# Redesigning an antibody Fv against an HPr-like protein

An arginine stood at the centre of this site, on a helix that also presented an aspartate and a tyrosine. The target was the catabolite repression HPr-like protein, or phosphocarrier protein, of Salipaludibacillus, and the binder was an antibody Fv. All structures and binding outcomes here came from computational prediction, and none was measured.

Target sequence: MEKKLMFCIPKGGFTVRESLEFVNFNSSFECEVSVVKNNRTINAKSILGTLSLLSTSKSGEELMIHLNGEDAEYASQQIARFIDKKITKANSKLDFSKPVESWL

Starting design: VH: EVQLVESGGGLVQPGGSLRLSCAASGFTFSDYEMNWVRQAPGKGLEWVANISGSGAYIYYVDSVRGRFTISRDNAKNSLYLQMNSLRAEDTAVYYCAREADDENGYYSPYFDYWGQGTLVTVSS VL: DIQMTQSPSTLSASVGDRVTITCRASQSIYTKLAWYQQKPRKAPKLLIYKASTLQSGVPSRFSGSGSGTEFTLTISSLQPDDFATYYCQQYYIYPLTFGGGTKVEIK

Modelled complex:
Amino acid sequence: MEKKLMFCIPKGGFTVRESLEFVNFNSSFECEVSVVKNNRTINAKSILGTLSLLSTSKSGEELMIHLNGEDAEYASQQIARFIDKKITKANSKLDFSKPVESWL
Amino acid sequence: EVQLVESGGGLVQPGGSLRLSCAASGFTFSDYEMNWVRQAPGKGLEWVANISGSGAYIYYVDSVRGRFTISRDNAKNSLYLQMNSLRAEDTAVYYCAREADDENGYYSPYFDYWGQGTLVTVSS
Amino acid sequence: DIQMTQSPSTLSASVGDRVTITCRASQSIYTKLAWYQQKPRKAPKLLIYKASTLQSGVPSRFSGSGSGTEFTLTISSLQPDDFATYYCQQYYIYPLTFGGGTKVEIK
């Protein structure tokens, strides 16, 4: 099963701690989880790769998360909510994305 | 202490519109995902729509997609359902429901608090 | 979409009886299942989440079990207050879906 999820980098970007939390969360899924930006594809379960990509991403930039595996639909819905909680619980400087279309 | 109060139900003809409201109190509204669940007379429960805390993520049941719009105003602690192009099969009691908190960091959309519901009747 | 099949649709029991209601999912939902109780003209009330965890304030005579595709709600000793309709709900993936309900009638 293949799923794609779009999101925008929040105002202030991802901190190192937030990036590590993201990697740990992604690692709990059985499917492959990748972040795609500007024709670069990074394993979102890799600490170094993900931290490098997120540290060079500016607020408001769009990233794609690509999921491939049996639990991809579950993972896509979980990751979307993980990102939304950062918008909701983060301070006012975080400015997250437009509504995200879900896969059927 | 947690309270959810729906309003805006009523009688409307097919093709008409209604806007439902849900006033929330007793919790930090913006921390919780909110849902509408409906129940046709004498029938079971049907989930209708979900909206995330920030409003960025929205899901609908297929039967209402394109006709209903869920929204929230976190400053007013209010959840809304705009229902357009209403059909007879939309006749139901509509409940406002709060999603419970995460299970070990995972989203777990079961509903720990419900309003008492507001009746929508779509009839010629 | 995940279909939830609940059985029986109606059962009659006496006060003190052990009552068991079953819920089957069309695919594995692991333990992402909740049970609700609904009395006539009232909102549903959460009883159990995570298949077997009792919600605060719910009497200990209620219990849940199961994982994967097969789940049960058990009332160990039925009380007059337990006459109601019971629904299961999966919360593994959207769209969220409910079982068809089980009406428990007390003789």

Numbering is sequential along each chain rather than by an antibody scheme. Binder residues carry VH or VL, and all others belong to the target. Each mutant was built on and compared with the reference, the best design up to that point.

In the starting model, VH Glu33 formed a salt bridge with the central arginine, Arg81, while CDR-H2 gathered around Asp84. From CDR-H3, VH Tyr106 lay against Phe25 and Phe29, and CDR-L3 covered Tyr74 and Gln77.

## 1. VH Asn50Tyr and Ser52Arg

Combining VH Asn50Tyr with VH Ser52Arg brought a large predicted loss. VH Asn50 had only grazed Arg81, but VH Ser52 had sat against Asp84 and hydrogen-bonded to it. The mutant could not be placed reliably on the target. Crowding by the larger side chains was plausible, though neither could be blamed alone.

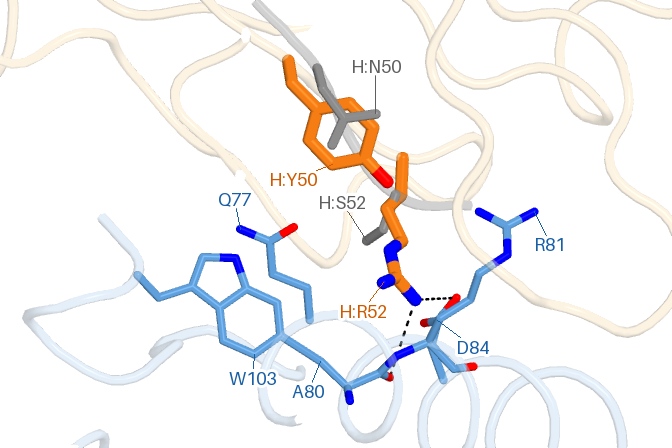
VH Ser52Arg and Asn50Tyr near target Gln77, Arg81 and Asp84, with old side chains gray, new ones orange and target residues blue. Each close-up shows one of several predicted models, with close polar atoms joined by dashes; only those that persist from model to model count as bonds in the text.

## 2. VH Ser54Arg

VH Ser54Arg performed about level with the reference in silico and was not kept. The serine had hydrogen-bonded to Asp84 and, through its backbone, to Thr88. The arginine bonded to the Asp84 backbone in a shifted pose, where VH Tyr57 exchanged Val100 for Phe96. These trades may have cancelled out.

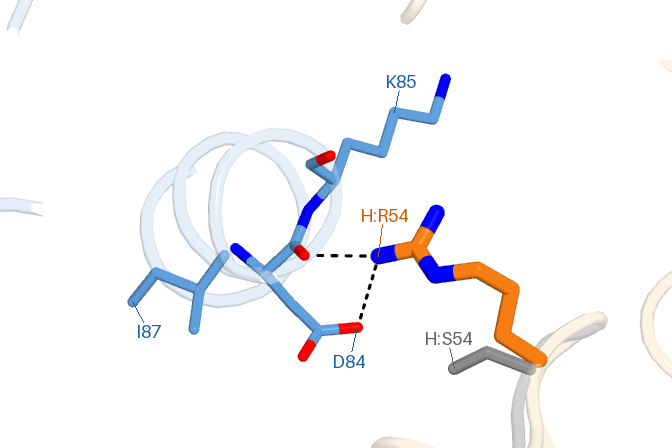
VH Ser54Arg near target Asp84, Lys85 and Ile87, with the old binder laid onto the new pose.

## 3. VH Asp102Gly and VL Tyr92Arg

The mutant carrying VH Asp102Gly and VL Tyr92Arg underperformed badly in silico. The aspartate had formed a salt bridge with Lys85, and the tyrosine had rested on Tyr74. No dependable complex emerged, and either removal could have been responsible.

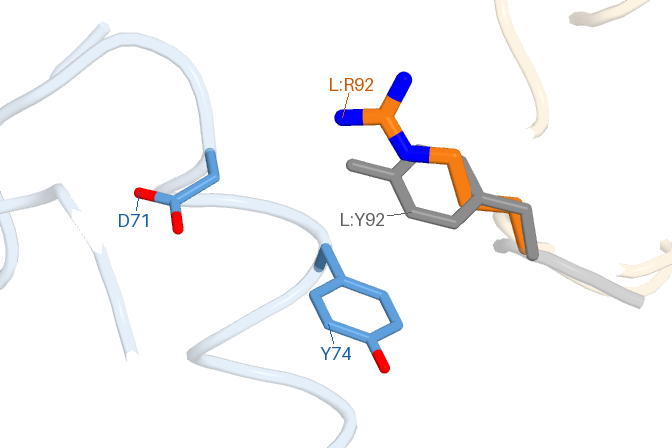
VL Tyr92Arg near target Asp71 and Tyr74, with the mutant laid onto the earlier pose.

## 4. VL Tyr92Asn

On its own, VL Tyr92Asn caused a large predicted loss, again without a trustworthy pose. A small amide cannot offer Tyr74 the broad face of a ring, so this position probably needed an aromatic side chain, consistent with the preceding mutant.

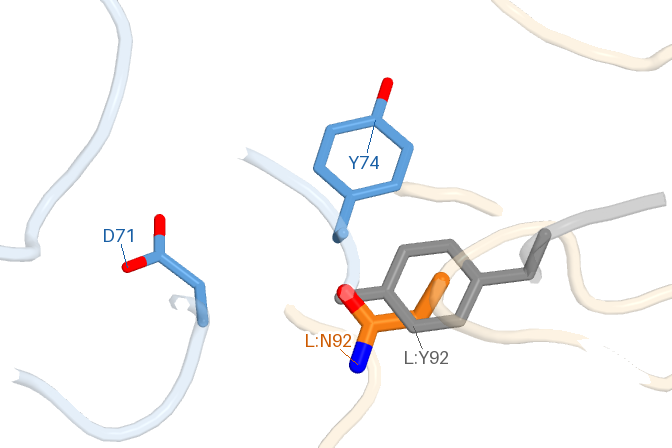
VL Tyr92Asn beside target Asp71 and Tyr74.

## 5. VH Tyr57Thr

VH Tyr57Thr gave a predicted gain and became the reference. The tyrosine had leaned on Ala80, Asp84 and Val100, whereas the threonine hydrogen-bonded to Asp84 through both backbone and side chain. Supplying donors to that acidic residue apparently outweighed losing the ring, as well as the salt bridge between VH Asp102 and Lys85.

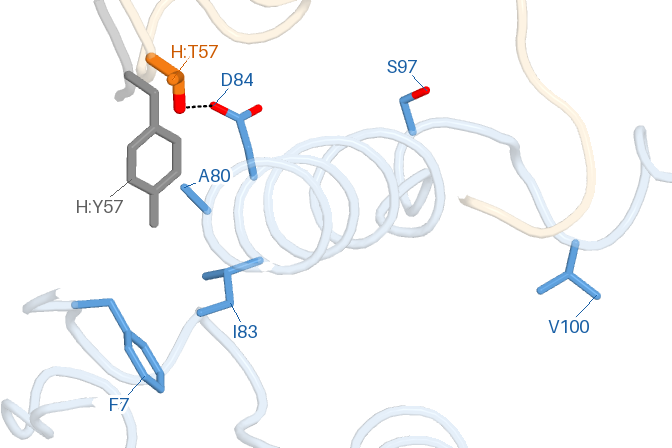
VH Tyr57Thr among target Ala80, Ile83, Asp84 and Val100.

## 6. VH Tyr107Asn

With VH Tyr107Asn, the design fell far behind the reference in silico. The tyrosine had lain against Arg81 while its backbone bonded to Gln78, and the mutant had no convincing placement. Aromatic rings pair well with arginine, and asparagine probably could not supply that surface.

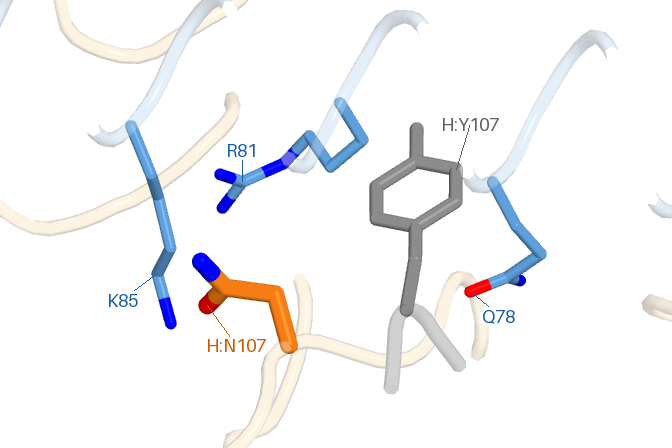
VH Tyr107Asn near target Gln78, Arg81 and Lys85, with the mutant laid onto the earlier pose.

## 7. VH Gly53Pro and Ser54Arg

Together, VH Gly53Pro and Ser54Arg outperformed the reference in silico, and both were carried forward. The contacts did not explain why. Neither residue at VH 53 touched the target consistently, and the arginine replaced the serine's hydrogen bond to Asp84 with glancing contact at Asp84 and Thr88. Proline may have stiffened the loop, but it was never tested alone, and the earlier arginine mutant had a different background.

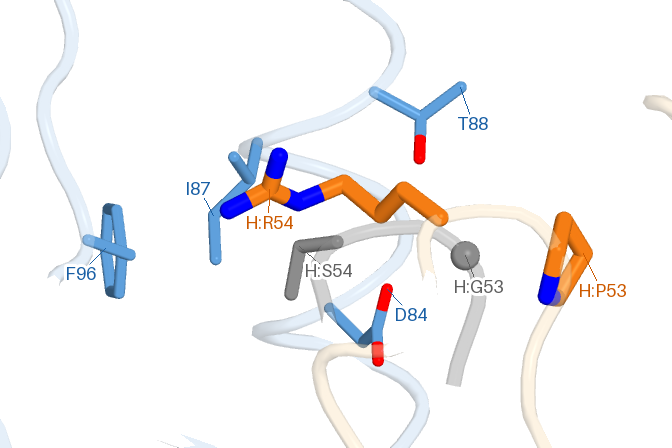
VH Ser54Arg and Gly53Pro near target Asp84, Ile87, Thr88 and Phe96.

## 8. VH Tyr59Ser and VL Tyr92Phe

A large predicted loss followed VH Tyr59Ser with VL Tyr92Phe. The phenylalanine still met Tyr74. VH Tyr59 had brushed Gln77, Ala80 and Glu101, while the serine only skimmed Arg81. The pose moved, and VH Thr57 lost its backbone bond to Asp84. VH Tyr59 may have braced the interface, although a role for the VL Tyr92 hydroxyl could not be excluded.

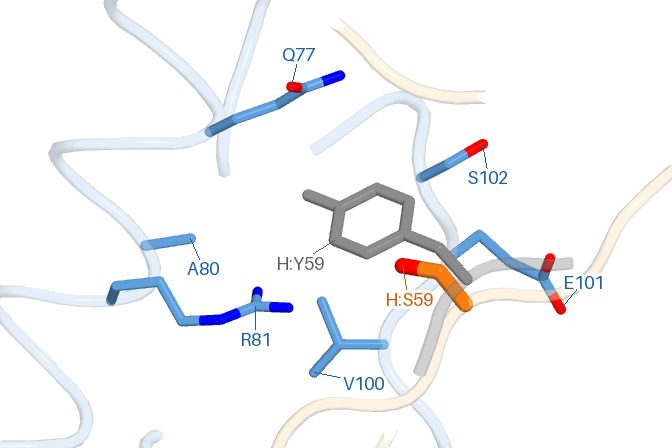
VH Tyr59Ser near target Gln77, Ala80, Arg81 and Glu101.

## 9. VH Thr57Tyr

The reversion VH Thr57Tyr underperformed by a wide margin in silico. The ring settled against Ala80, Arg81 and Asp84 but gave up the threonine's hydrogen bonds to Asp84. In this setting, packing seemed a poor substitute for them.

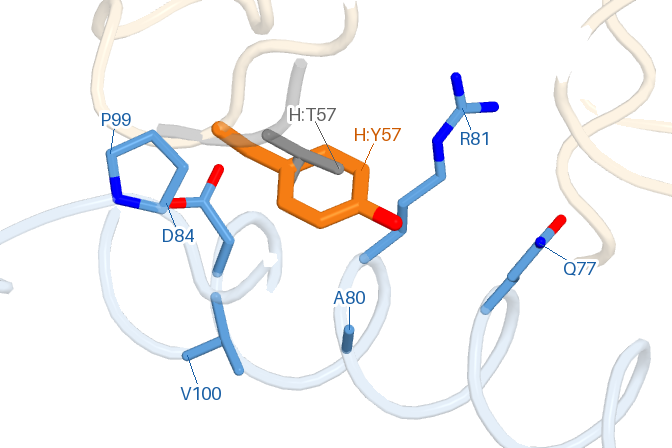
VH Thr57Tyr near target Ala80, Arg81, Asp84 and Val100.

## 10. VH Glu33Ser, Thr57Tyr and Asp112His, with VL Tyr94Phe

VH Glu33Ser, Thr57Tyr and Asp112His, joined by VL Tyr94Phe, produced a predicted gain, and all were kept. This time VH Tyr57 reached Leu5 and hydrogen-bonded to the Met6 backbone, besides contacting Ala80, Asp84 and Val100. VH Ser52 and VH Arg54 closed in on Asp84, the latter adding a backbone hydrogen bond.

At Arg81, VH Ser33 made a hydrogen bond in place of the glutamate's salt bridge. VL Phe94 lost the tyrosine's bond to Arg81 but held on to Gln77. VH 112 made no stable contact before or after. The accompanying mutations may have let VH Tyr57 find a better seat, but none could be credited individually.

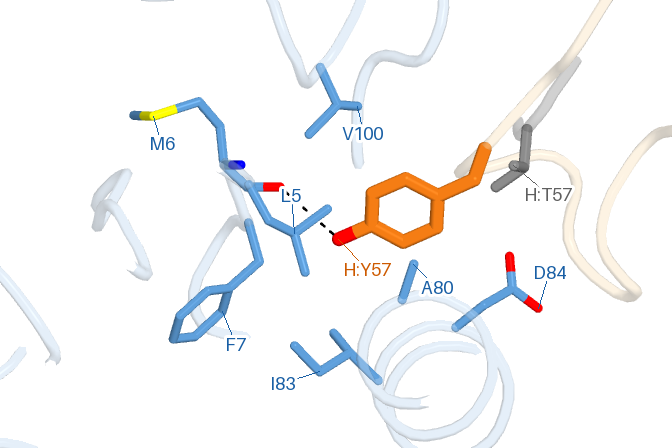
VH Thr57Tyr among target Leu5, Met6, Ala80, Asp84 and Val100.

## 11. VH Asp31Pro, Pro53Arg, Ile58Val and Asp102Ala

The set of VH Asp31Pro, Pro53Arg, Ile58Val and Asp102Ala suffered a large predicted loss. VH Arg53 gained a salt bridge with Asp84 and contacts with Lys85. However, Arg81 lost both the packing of VH Pro53 and the salt bridge that VH Asp102 had by then formed. Faint contacts at VH 31 and VH 58 vanished, VH Gly55 lost its backbone bond to Asp84, and VH Tyr57 left Leu5. The new charge pair apparently could not repay this disruption.

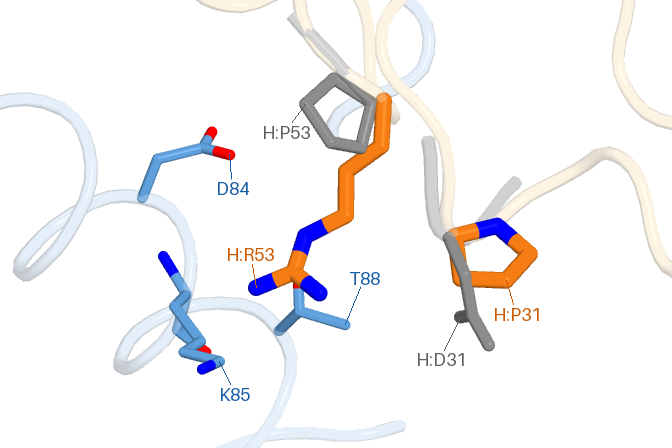
VH Pro53Arg and Asp31Pro near target Asp84, Lys85 and Thr88, with the old binder laid onto the new pose.

## 12. VH Asp31Asn

VH Asp31Asn left the prediction essentially unchanged, so the reference stood. The aspartate had grazed Arg81 and Lys85, and the asparagine grazed only Arg81, while VH Arg54 picked up contacts with Ile87. Charge at this peripheral position seemed to matter little.

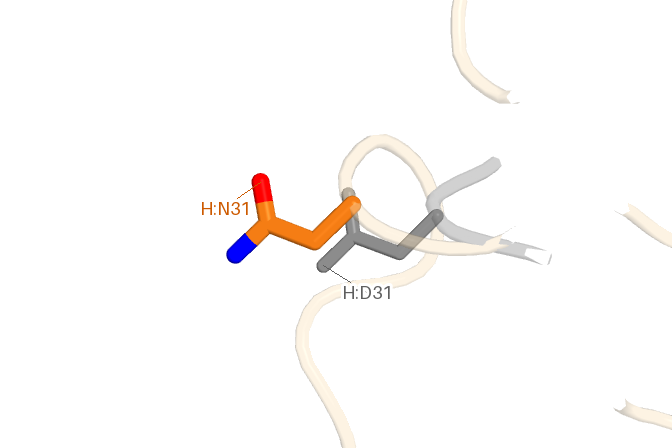
VH Asp31Asn, with no target residue close enough to be drawn.

## 13. VH Arg54Gly, Tyr57Val, Asp102Tyr and Tyr107Gln

The mutant with VH Arg54Gly, Tyr57Val, Asp102Tyr and Tyr107Gln underperformed in silico. VH Gly54 kept the backbone bond to Asp84 but lost Thr88. VH Val57 still packed around Ala80 and Asp84 without reaching Leu5 or Met6. Arg81 lost its salt bridge with VH Asp102, and VH Gln107 scarcely reached it. Any of these losses could have contributed.

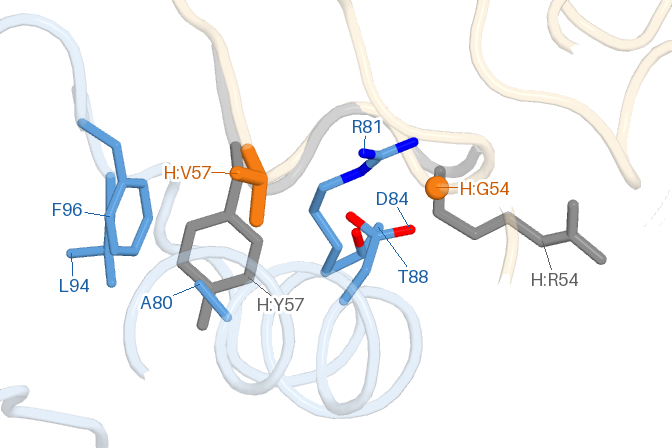
VH Tyr57Val and Arg54Gly near target Ala80, Asp84, Thr88 and Phe96, with the old binder laid onto the new pose.

## 14. VH Asp31Glu, Ser33Tyr, Tyr57Phe and Tyr106Glu

Introducing VH Asp31Glu, Ser33Tyr, Tyr57Phe and Tyr106Glu led to a large predicted loss. VH Tyr33 lay on Arg81 and bonded to Asp84, but the pose shifted, and VH Ser52 and VH Arg54 lost their bonds to Asp84. Neither VH Glu31 nor VH Phe57 held a contact. VH Glu106 bonded to Tyr74, abandoning the tyrosine's place against Phe25, Ser28 and Phe29. A carboxylate probably suited that largely aromatic patch poorly, though its effect was not isolated.

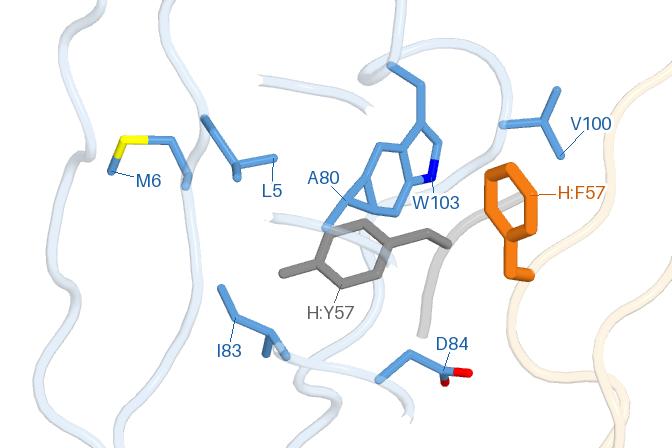
VH Tyr57Phe with target Leu5, Met6, Ala80, Asp84 and Val100.

## 15. VH Tyr32Asp, Ser33Leu, Gly105Pro and Tyr106Ile

VH Tyr32Asp, Ser33Leu, Gly105Pro and Tyr106Ile together underperformed heavily in silico. VH Pro105 settled on Phe25, but VH Ile106 only skimmed the patch the tyrosine had covered. VH Asp32 and VH Leu33 lost touch with Arg81, which instead met VL Phe94 and VH Tyr57, the latter having left Leu5 and Met6. The added packing seemingly could not replace the lost ring and hydrogen bonds.

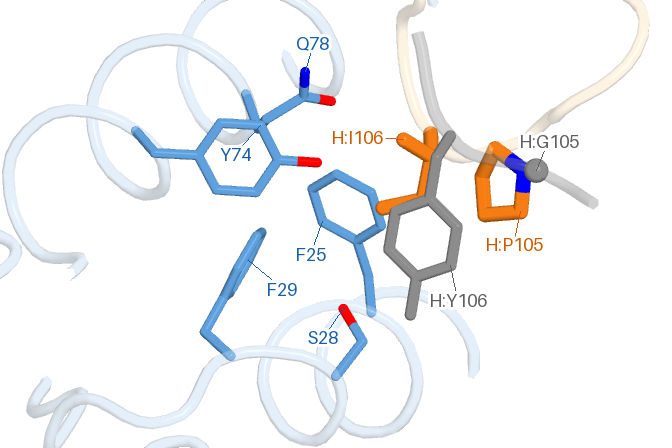
VH Tyr106Ile and Gly105Pro near target Phe25, Ser28, Phe29, Tyr74 and Gln78.

## The final design and what the target favored

Mutant 10 was the best overall and far outperformed the starting design in silico, with a confidently modelled interface. It carried VH Glu33Ser, Gly53Pro, Ser54Arg and Asp112His, plus VL Tyr94Phe, while VH 57 had returned to tyrosine.

Final design: VH: EVQLVESGGGLVQPGGSLRLSCAASGFTFSDYSMNWVRQAPGKGLEWVANISPRGAYIYYVDSVRGRFTISRDNAKNSLYLQMNSLRAEDTAVYYCAREADDENGYYSPYFHYWGQGTLVTVSS VL: DIQMTQSPSTLSASVGDRVTITCRASQSIYTKLAWYQQKPRKAPKLLIYKASTLQSGVPSRFSGSGSGTEFTLTISSLQPDDFATYYCQQYYIFPLTFGGGTKVEIK

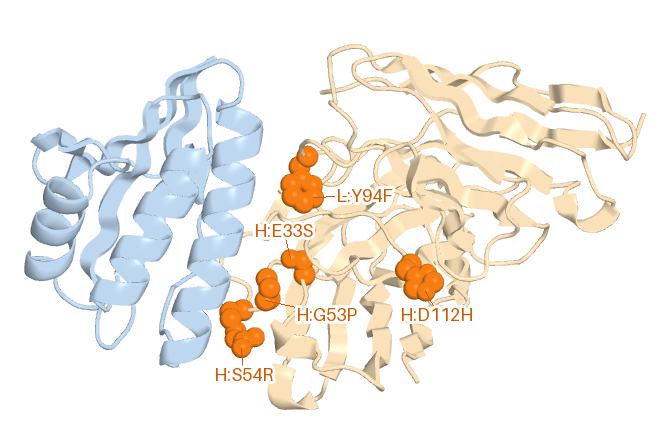
The final complex, with the target pale blue, the binder pale orange and side chains that differ from the start as orange spheres.

The predictions favored surrounding Arg81 with mixed chemistry: acids at VH 99 and VH 102, a small hydroxyl at VH 33, and packing from VH Pro53 and VH Tyr107. Asp84 was best served by hydrogen bonds from VH Ser52 and the backbone of VH 54 to 56. The preference at VH 57 depended on context, with threonine ahead until tyrosine could reach Leu5 and Met6.

Around that polar core, the models favored aromatic rings: VH Tyr106 on Phe25 and Phe29, VL Tyr92 on Tyr74, and VL Phe94 and VH Tyr59 on Gln77. Single mutants argued most clearly against replacing VL Tyr92 or VH Tyr107 with a small polar residue. Combined mutants argued, less directly, against bulky replacements for VH Ser33, removing the ring at VH 106, and placing arginine at VH 52 or VH 53, even when it formed a salt bridge with Asp84.